Q: How can an antibody grip a surface that mixes oily side chains, charges of both signs and exposed backbone? That is the problem posed by this site on a type II toxin-antitoxin system PemK/MazF family toxin from Bacteroidota.

The target sequence is: MALYQQGDIVAVLFPFTDISQSKKRPAIVISNDLVNQTGDYLLIQITSQVKTDHLSIAIDQSDFIGSPLPLRSFVRIHKIFLLNESLISNRVTSLKPVFLTSLTTQLQKLIS

The starting antibody Fv is: VH: EVKLHQSGAELVNPGASVKISCKAPGYKFTSYLIEWVKQRPGHGLEWIGEIVPGLGITNYNEKFKDKATFTADTSSNTAYMQLSSLTSDDSAVYYCAKRQFLYWGQGTTVTVSS VL: DIELTQSPSSMYASLGERVTITCKASQDVGYVANWFQQKPGKSPKTLIYHTDKLKDGVPSRFSGSGSGQDYSLIISSLEFEDMGIYYCLQMSLSSNTFGGGTKLELK

Predicted starting complex, target first:
């Protein structure tokens, strides 16, 4: 059925001209199986850059299932986007359900 | 099960180019990335790279970026890998695969004559 | 680049034996490894994806585990048809790398 599940951190193939740090970009699958089984995924951006706009949530090393991402990472909670599975290269790691519950609560506040 | 069908064996001269095809069912062609893999006789597997079929976005293993070129034709549901400036090191079986390698083509043998 | 060291490179085992094949990455690769079986003259066949998920149709005697740098494929009770070459694959943000392979032969 769906190859990726909510809480997976996936590598996305996206053409960035201004950032040459990586061929692939990490993003969090925030959609559940209702969406994921269609082959489309709602994703949210991850960055290693510190921002001052109060729209970032830090990901602690303890928030990962398995190994953390190599750099300190932040969720950009307003940077939600839809991609088809064809633009997702692979799963990289996963996040614990407790973190996802916290994240989805914050997302709800942005659209309420 | 997704069936991937690759083009037939190739016997080619050094310095030439070869183009290998990989065809998938139309309803699945744009659903997944296409991966390309090299296997030399008696050796292991090497990842060459991947292509997003609908948009043509490519991601190459650095070792192969000057050797391999990927294209895809959504009207024929076929992906292509072109290998250029062939040498004996390019003699291998080449595979296409889809969906994190859950589906594999049957392989295409390329033999570069000495 | 991430190097993926597969151990052992070859082995002999008896029917019914528990077999463990390992892959060690040169650095953390997260939580993703795939495992494949290849028979002579045939394409690779996927056994395990996403480290520990069994592909549909693969016998339940196969299992996978691991994280970070260390990943394992386990065959709980070896059968005759399990003869072949086994490969691991890591997929990370930086690279995709296959292990060197493990040739499994029956005694």
């Amino acid at each position: 059925m769906a190859l990726y599940q909510q809480g997976d951190i996936v590598a996305v193939l996206f053409p960035f001209t201004d950032i040459s740090q990586s061929k692939k970009r990490p993003a969090i699958v925030i959609s559940n199986d209702l969406v994921n089984q269609t082959g489309d995924y709602l994703l949210i951006q991850i960055t290693s850059q510190v921002k001052t706009d109060h729209l970032s949530i830090a990901i602690d090393q303890s928030d990962f299932i398995g190994s953390p991402l190599p750099l300190r990472s932040f969720v950009r909670i307003h940077k939600i986007f839809l991609l088809n599975e064809s633009l997702i290269s692979n799963r990289v790691t996963s996040l614990k359900p407790v973190f996802l519950t916290s994240l989805t609560t914050q997302l709800q506040k942005l659209i309420s | 099960e997704v069936k991937l069908h690759q083009s037939g064996a190739e016997l080619v001269n050094p310095g030439a180019s070869v183009k290998i095809s990989c065809k998938a069912p139309g309803y699945k062609f744009t659903s997944y990335l296409i991966e390309w893999v090299k296997q030399r006789p008696g050796h292991g597997l090497e990842w060459i790279g991947e292509i997003v079929p609908g948009l043509g976005i490519t991601n190459y293993n650095e070792k192969f970026k000057d050797k391999a070129t990927f294209t895809a034709d959504t009207s024929s549901n076929t992906a292509y890998m072109q290998l250029s400036s062939l040498t004996s090191d390019d003699s291998a079986v080449y595979y296409c695969a889809k969906r994190q390698f859950l589906y594999w083509g049957q392989g295409t043998t390329v033999t570069v004559s000495s | 680049d991430i190097e993926l060291t597969q151990s052992p490179s070859s082995m002999y085992a008896s029917l019914g034996e528990r077999v463990t094949i390992t892959c060690k990455a040169s650095q953390d690769v997260g939580y993703v490894a795939n495992w494949f079986q290849q028979k002579p003259g045939k394409s690779p066949k996927t056994l395990i994806y996403h480290t520990d998920k069994l592909k549909d149709g693969v016998p339940s005697r196969f299992s996978g585990s691991g994280s970070g740098q260390d990943y394992s494929l386990i065959i709980s009770s070896l059968e005759f048809e399990d003869m072949g070459i086994y490969y691991c694959l890591q997929m990370s943000l930086s690279s995709n790398t296959f292990g060197g392979g493990t040739k499994l032969e029956l005694k």

A: It has to cover the oily patches while giving buried polar groups partners to replace the water they lose. All structures and binding outcomes here are computed, with nothing measured in the lab. Numbering runs sequentially along each chain. Antibody residues are marked heavy or light, and all others belong to the target. Each step is compared with the parent sequence, the best design up to that point.

Q: What does light V32D do to binding?

A: Light Val32, in CDR-L1, rests against the target's Arg91 and Val92. The change greatly strengthens predicted binding and enters the parent sequence. The aspartate still lies against Arg91 and now forms a salt bridge with it. Giving that positive side chain a negative partner probably explains the gain, and a close approach between the like charges of light Lys53 and Arg91 also disappears.

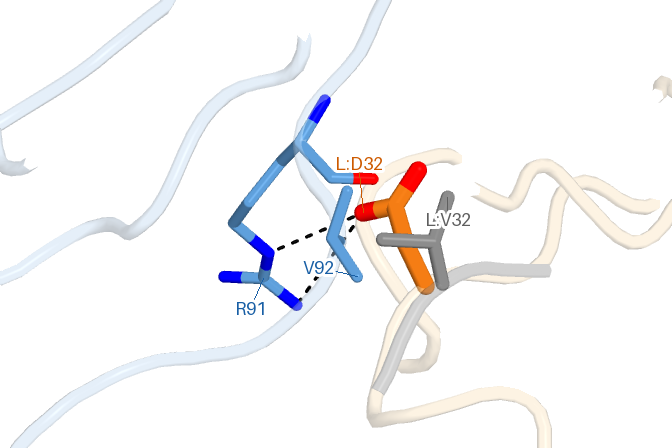
Light V32D beside Arg91 and Val92, with the old side chain gray, the new one orange and target residues blue. The close-ups each come from a single predicted structure, whose polar contacts are dashed; the text follows the consensus of the predictions, so the two can differ.

Q: How would you characterise the effect of light M91H?

A: Light Met91, in CDR-L3, touches Asn90. The predicted effect is neutral, so the parent sequence keeps methionine. Histidine reaches Asn90 too, which suggests that either side chain can do this job.

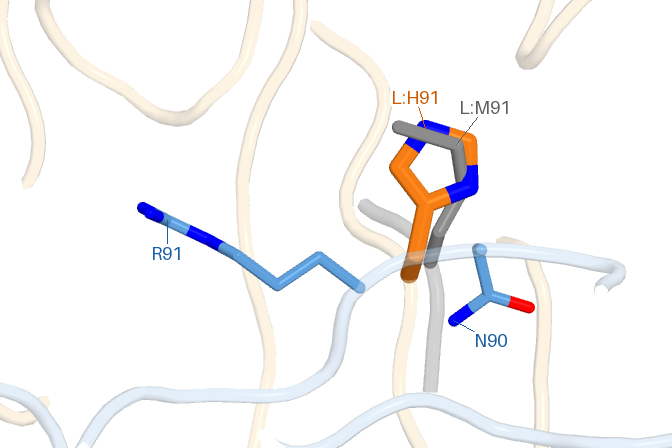
Light M91H with target Asn90 and Arg91.

Q: How does light Y31I change affinity?

A: Light Tyr31, in CDR-L1, contacts Ile65, Gly66, Arg91 and Thr93, and its backbone hydrogen-bonds to Arg91 and to the backbone of Val92. The change raises predicted affinity and is carried forward. Isoleucine keeps only the bond to Val92, but light Val29 now meets Pro70, and light Gly30 gains a backbone hydrogen bond with Pro68. Removing the ring may let the loop settle better against the target.

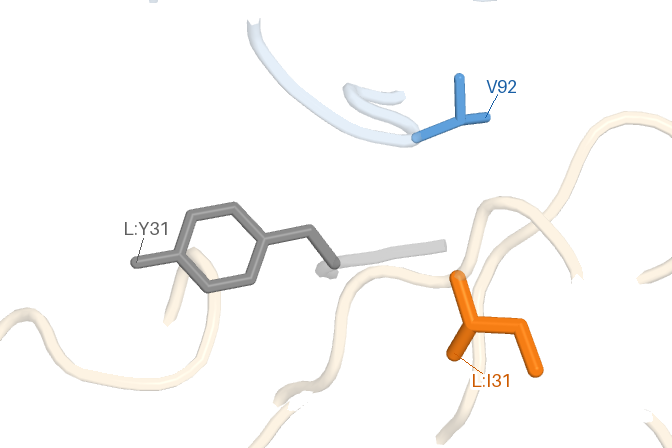
Light Y31I near target Val92, with the old binder laid onto the new pose.

Q: With light D32N, would the complex be more or less stable?

A: Light Asp32 touches Arg91 and Val92 and holds the salt bridge to Arg91. The complex is predicted to be far less stable, so aspartate stays. Asparagine touches both residues and hydrogen-bonds to the Arg91 backbone, but forms no salt bridge. Since the two side chains are nearly the same shape, charge is the likely difference.

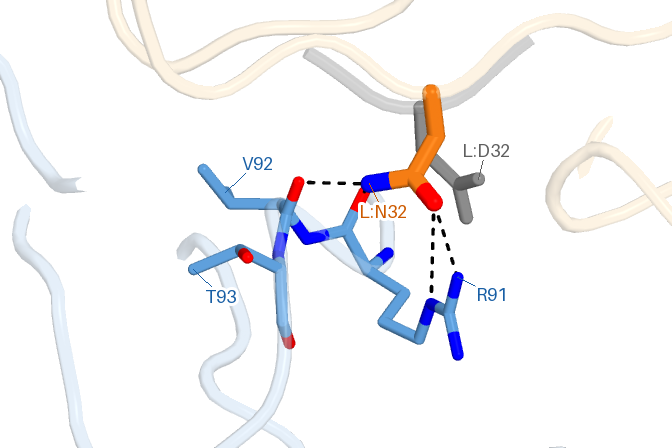
Light D32N with target Arg91, Val92 and Thr93.

Q: Which way does affinity move with light D32Y?

A: This replaces the same aspartate paired with Arg91. Predicted affinity moves sharply downward, and the change is dropped. Tyrosine hydrogen-bonds to Arg91 and spreads across Arg91, Val92 and Thr93, while heavy Gln100 and light His50 lose their bonds to Arg91. Wider contact apparently cannot make up for the missing charge.

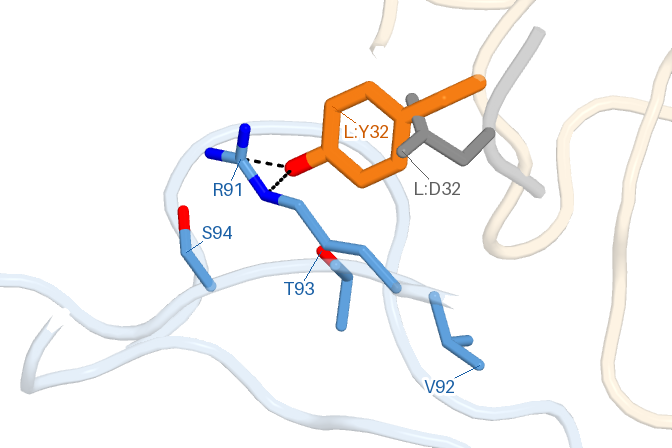
Light D32Y with target Arg91, Val92, Thr93 and Ser94.

Q: Suppose light H50Y is swapped in. Is that an upgrade?

A: Light His50, in CDR-L2, sits against Leu3, Tyr4 and Arg91, with its backbone bonded to Arg91. The prediction is a large downgrade, so histidine remains. Tyrosine touches Tyr4 and Arg91 and bonds to the Leu3 backbone, but the bond to Arg91 is gone. Light Asp32 also loses its snug fit against Arg91, and light Tyr49 leaves Leu3, so the larger ring may be disturbing its neighbours.

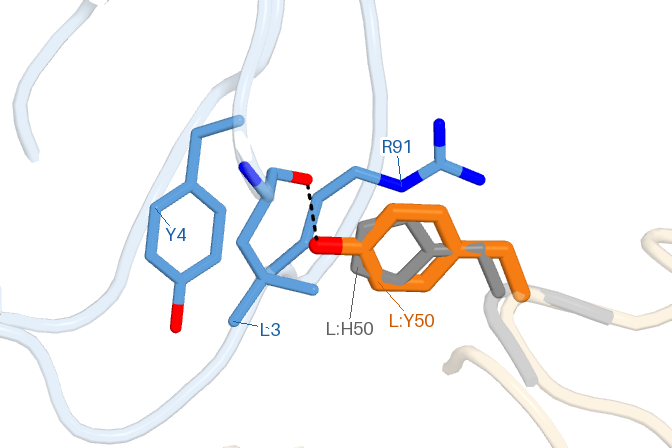
Light H50Y with target Leu3, Tyr4 and Arg91.

Q: What does heavy R99H do to binding?

A: Heavy Arg99, in CDR-H3, forms a salt bridge with Glu85, touches Leu3 and hydrogen-bonds to the Met1 backbone. The change weakens modelled binding and is set aside. Histidine retains Leu3, but loses Met1 and offers Glu85 only a hydrogen bond. Shorter and mostly uncharged, it is probably a poorer partner for that acid.

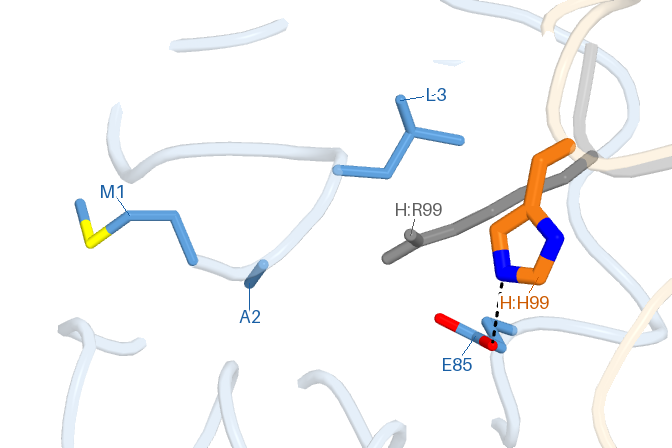
Heavy R99H with target Met1, Ala2, Leu3 and Glu85.

Q: What sort of effect does light G30Y have?

A: Light Gly30, in CDR-L1, shares a backbone hydrogen bond with Pro68. The effect is unfavourable: predicted binding suffers, and the parent sequence stands. Tyrosine covers Leu69, Pro70, Val92 and Thr93, while the Pro68 bond and the contact between light Val29 and Pro70 vanish. Accommodating the ring may cost more than it earns, though the contacts alone do not settle that.

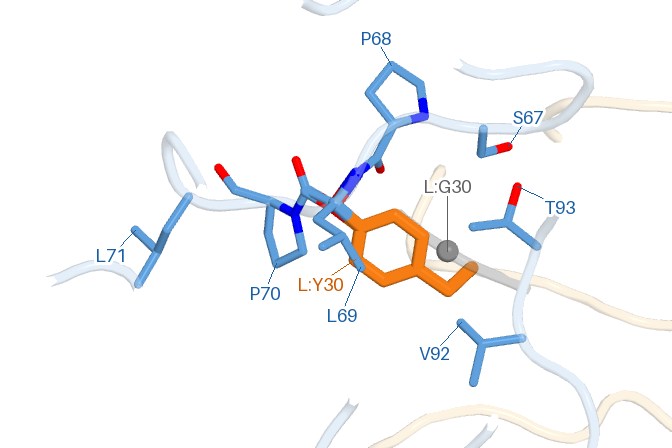
Light G30Y with target Ser67 through Leu71, Val92 and Thr93.

Q: How does light Y49G alter affinity?

A: Light Tyr49 is a framework residue that leans on Leu3. The change lowers expected affinity and is not kept. Glycine makes no lasting contact with the target, and some heavy-chain contacts slip as well. The ring probably provides useful cover for the hydrophobic Leu3.

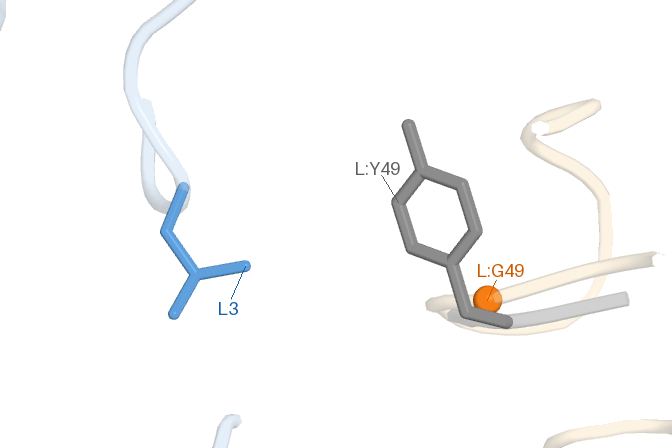
Light Y49G beside target Leu3.

Q: If light G30P and light S95T go in together, is the complex more or less stable?

A: Light Gly30 has its backbone bond to Pro68, and light Ser95, in CDR-L3, only grazes Lys24. The complex is predicted to be more stable, and both changes join the parent sequence. Proline nestles against Leu69, Pro70, Val92 and Thr93. Threonine has no consistent contact, although the backbone of light Ser94 gains a bond to Lys24. Tyrosine covers the same patch as proline without benefit, so proline's compact, rigid ring may matter, but neither change can be credited alone.

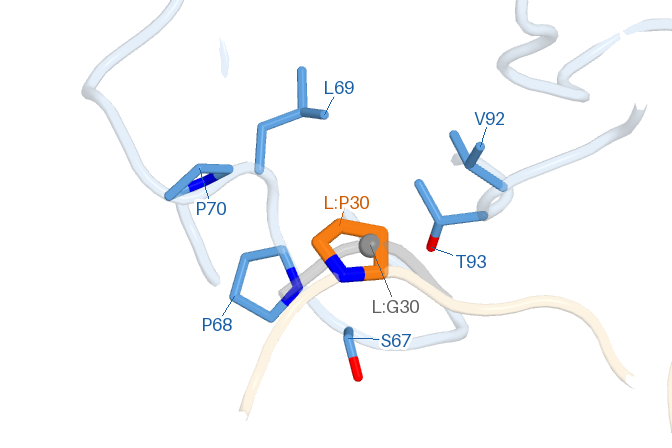
Light G30P with target Ser67 through Pro70, Val92 and Thr93.

Q: Where does affinity go with heavy V52I plus light D32Q?

A: Heavy Val52, in CDR-H2, touches Ser86 and Leu87, and light Asp32 pairs with Arg91. Computed affinity falls steeply, so neither change is kept. Isoleucine contacts Leu13 and Leu87, while glutamine touches Arg91 and Val92 and replaces the salt bridge with a hydrogen bond. The lost charge would fit the earlier steps, but the isoleucine's share is unknown.

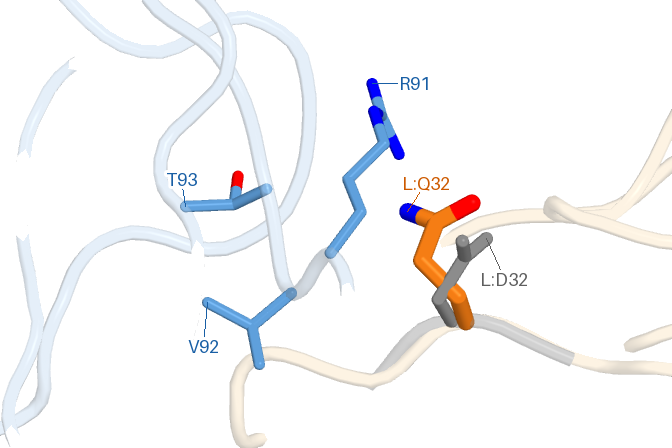
Light D32Q with target Arg91, Val92 and Thr93.

Q: Would light D32G be an upgrade?

A: Again the residue replaced is the salt-bridge partner of Arg91. This is a large predicted downgrade, and the parent sequence is unchanged. Glycine scarcely reaches Arg91 or Val92. It adds no bulk, so missing charge looks a better common explanation than crowding for the losses at this position.

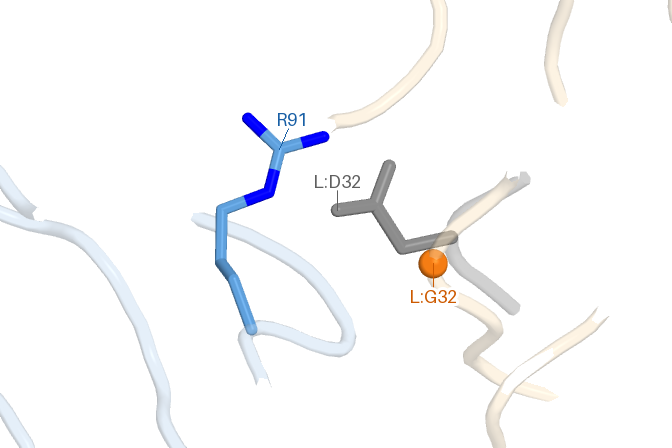
Light D32G beside target Arg91.

Q: What happens to binding with heavy L33T?

A: Heavy Leu33, in CDR-H1, lies against Ser86 and Ser89. Predicted binding weakens, so leucine stays. Threonine only brushes Ser86 and Ile88, and is probably too short to fill the space.

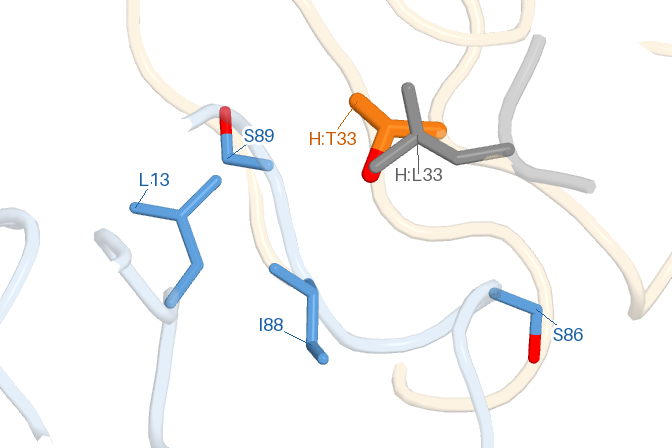
Heavy L33T with target Leu13, Ser86, Ile88 and Ser89.

Q: How would you characterise heavy L55F combined with light S92W?

A: Heavy Leu55, in CDR-H2, touches Leu87, and the backbone of light Ser92, in CDR-L3, hydrogen-bonds to Lys24 and Asn90. The pair is strongly unfavourable for modelled binding and is discarded. Phenylalanine still meets Leu87. Tryptophan reaches Leu69, Pro70 and Val92, but both backbone bonds go, as do the contacts of heavy Glu50 with Leu13 and Ser89. The added bulk may shift the interface, though the two changes cannot be separated.

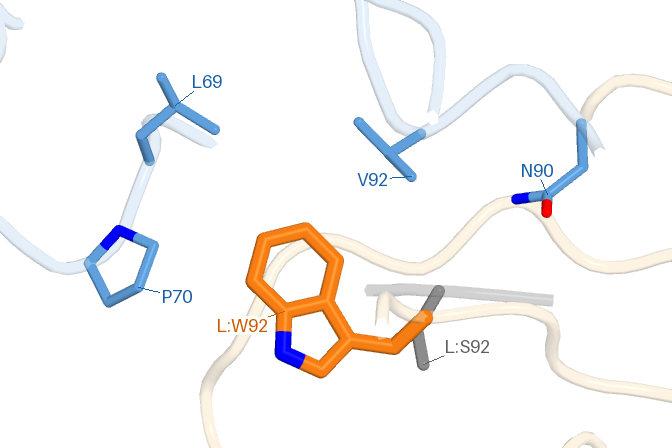
Light S92W with target Leu69, Pro70, Asn90 and Val92.

Q: How does light L93Q change affinity?

A: Light Leu93, in CDR-L3, sits among Ala11, Pro26 and Val92. The change lowers predicted affinity and is left out. Glutamine keeps only Pro26, probably because its polar amide is ill suited to this nonpolar patch.

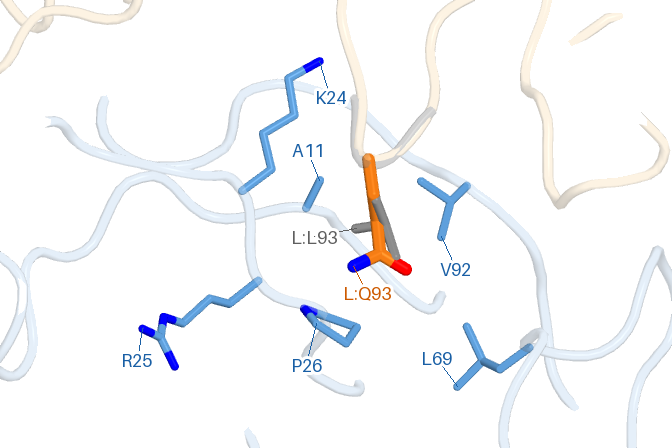
Light L93Q with target Ala11, Lys24, Arg25, Pro26, Leu69 and Val92.

Q: Which design comes out best overall?

A: The one carrying light G30P, Y31I, V32D and S95T, with the heavy chain unchanged. It is predicted to bind far better than the start, and its interface is modelled with confidence.

Its sequence is: VH: EVKLHQSGAELVNPGASVKISCKAPGYKFTSYLIEWVKQRPGHGLEWIGEIVPGLGITNYNEKFKDKATFTADTSSNTAYMQLSSLTSDDSAVYYCAKRQFLYWGQGTTVTVSS VL: DIELTQSPSSMYASLGERVTITCKASQDVPIDANWFQQKPGKSPKTLIYHTDKLKDGVPSRFSGSGSGQDYSLIISSLEFEDMGIYYCLQMSLSTNTFGGGTKLELK

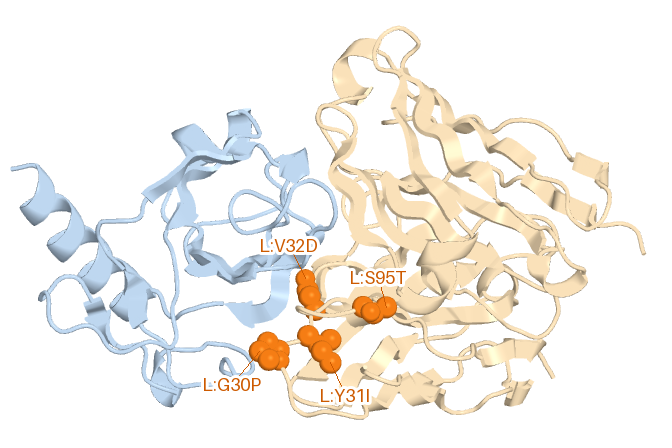
The whole final complex, with the target pale blue, the binder pale orange and side chains that differ from the start as orange spheres.

Q: So what does this target want from a binder?

A: Most clearly, the predictions favour a negative charge facing Arg91, supplied by light Asp32, along with a long positive side chain facing Glu85, supplied by heavy Arg99. In CDR-L1 they favour light Ile31 over tyrosine, and light Pro30 at least in company with light Thr95. They also favour keeping the rings of light Tyr49 and light His50 around Leu3, hydrophobic light Leu93 among Ala11, Pro26 and Val92, and heavy Leu33 against Ser86 and Ser89.

They argue against neutral replacements for light Asp32, polar replacements for those two leucines, stripping away the light Tyr49 ring, and tyrosine at light positions 30 or 50. Here, a bigger side chain can touch more of the target and still lower predicted binding.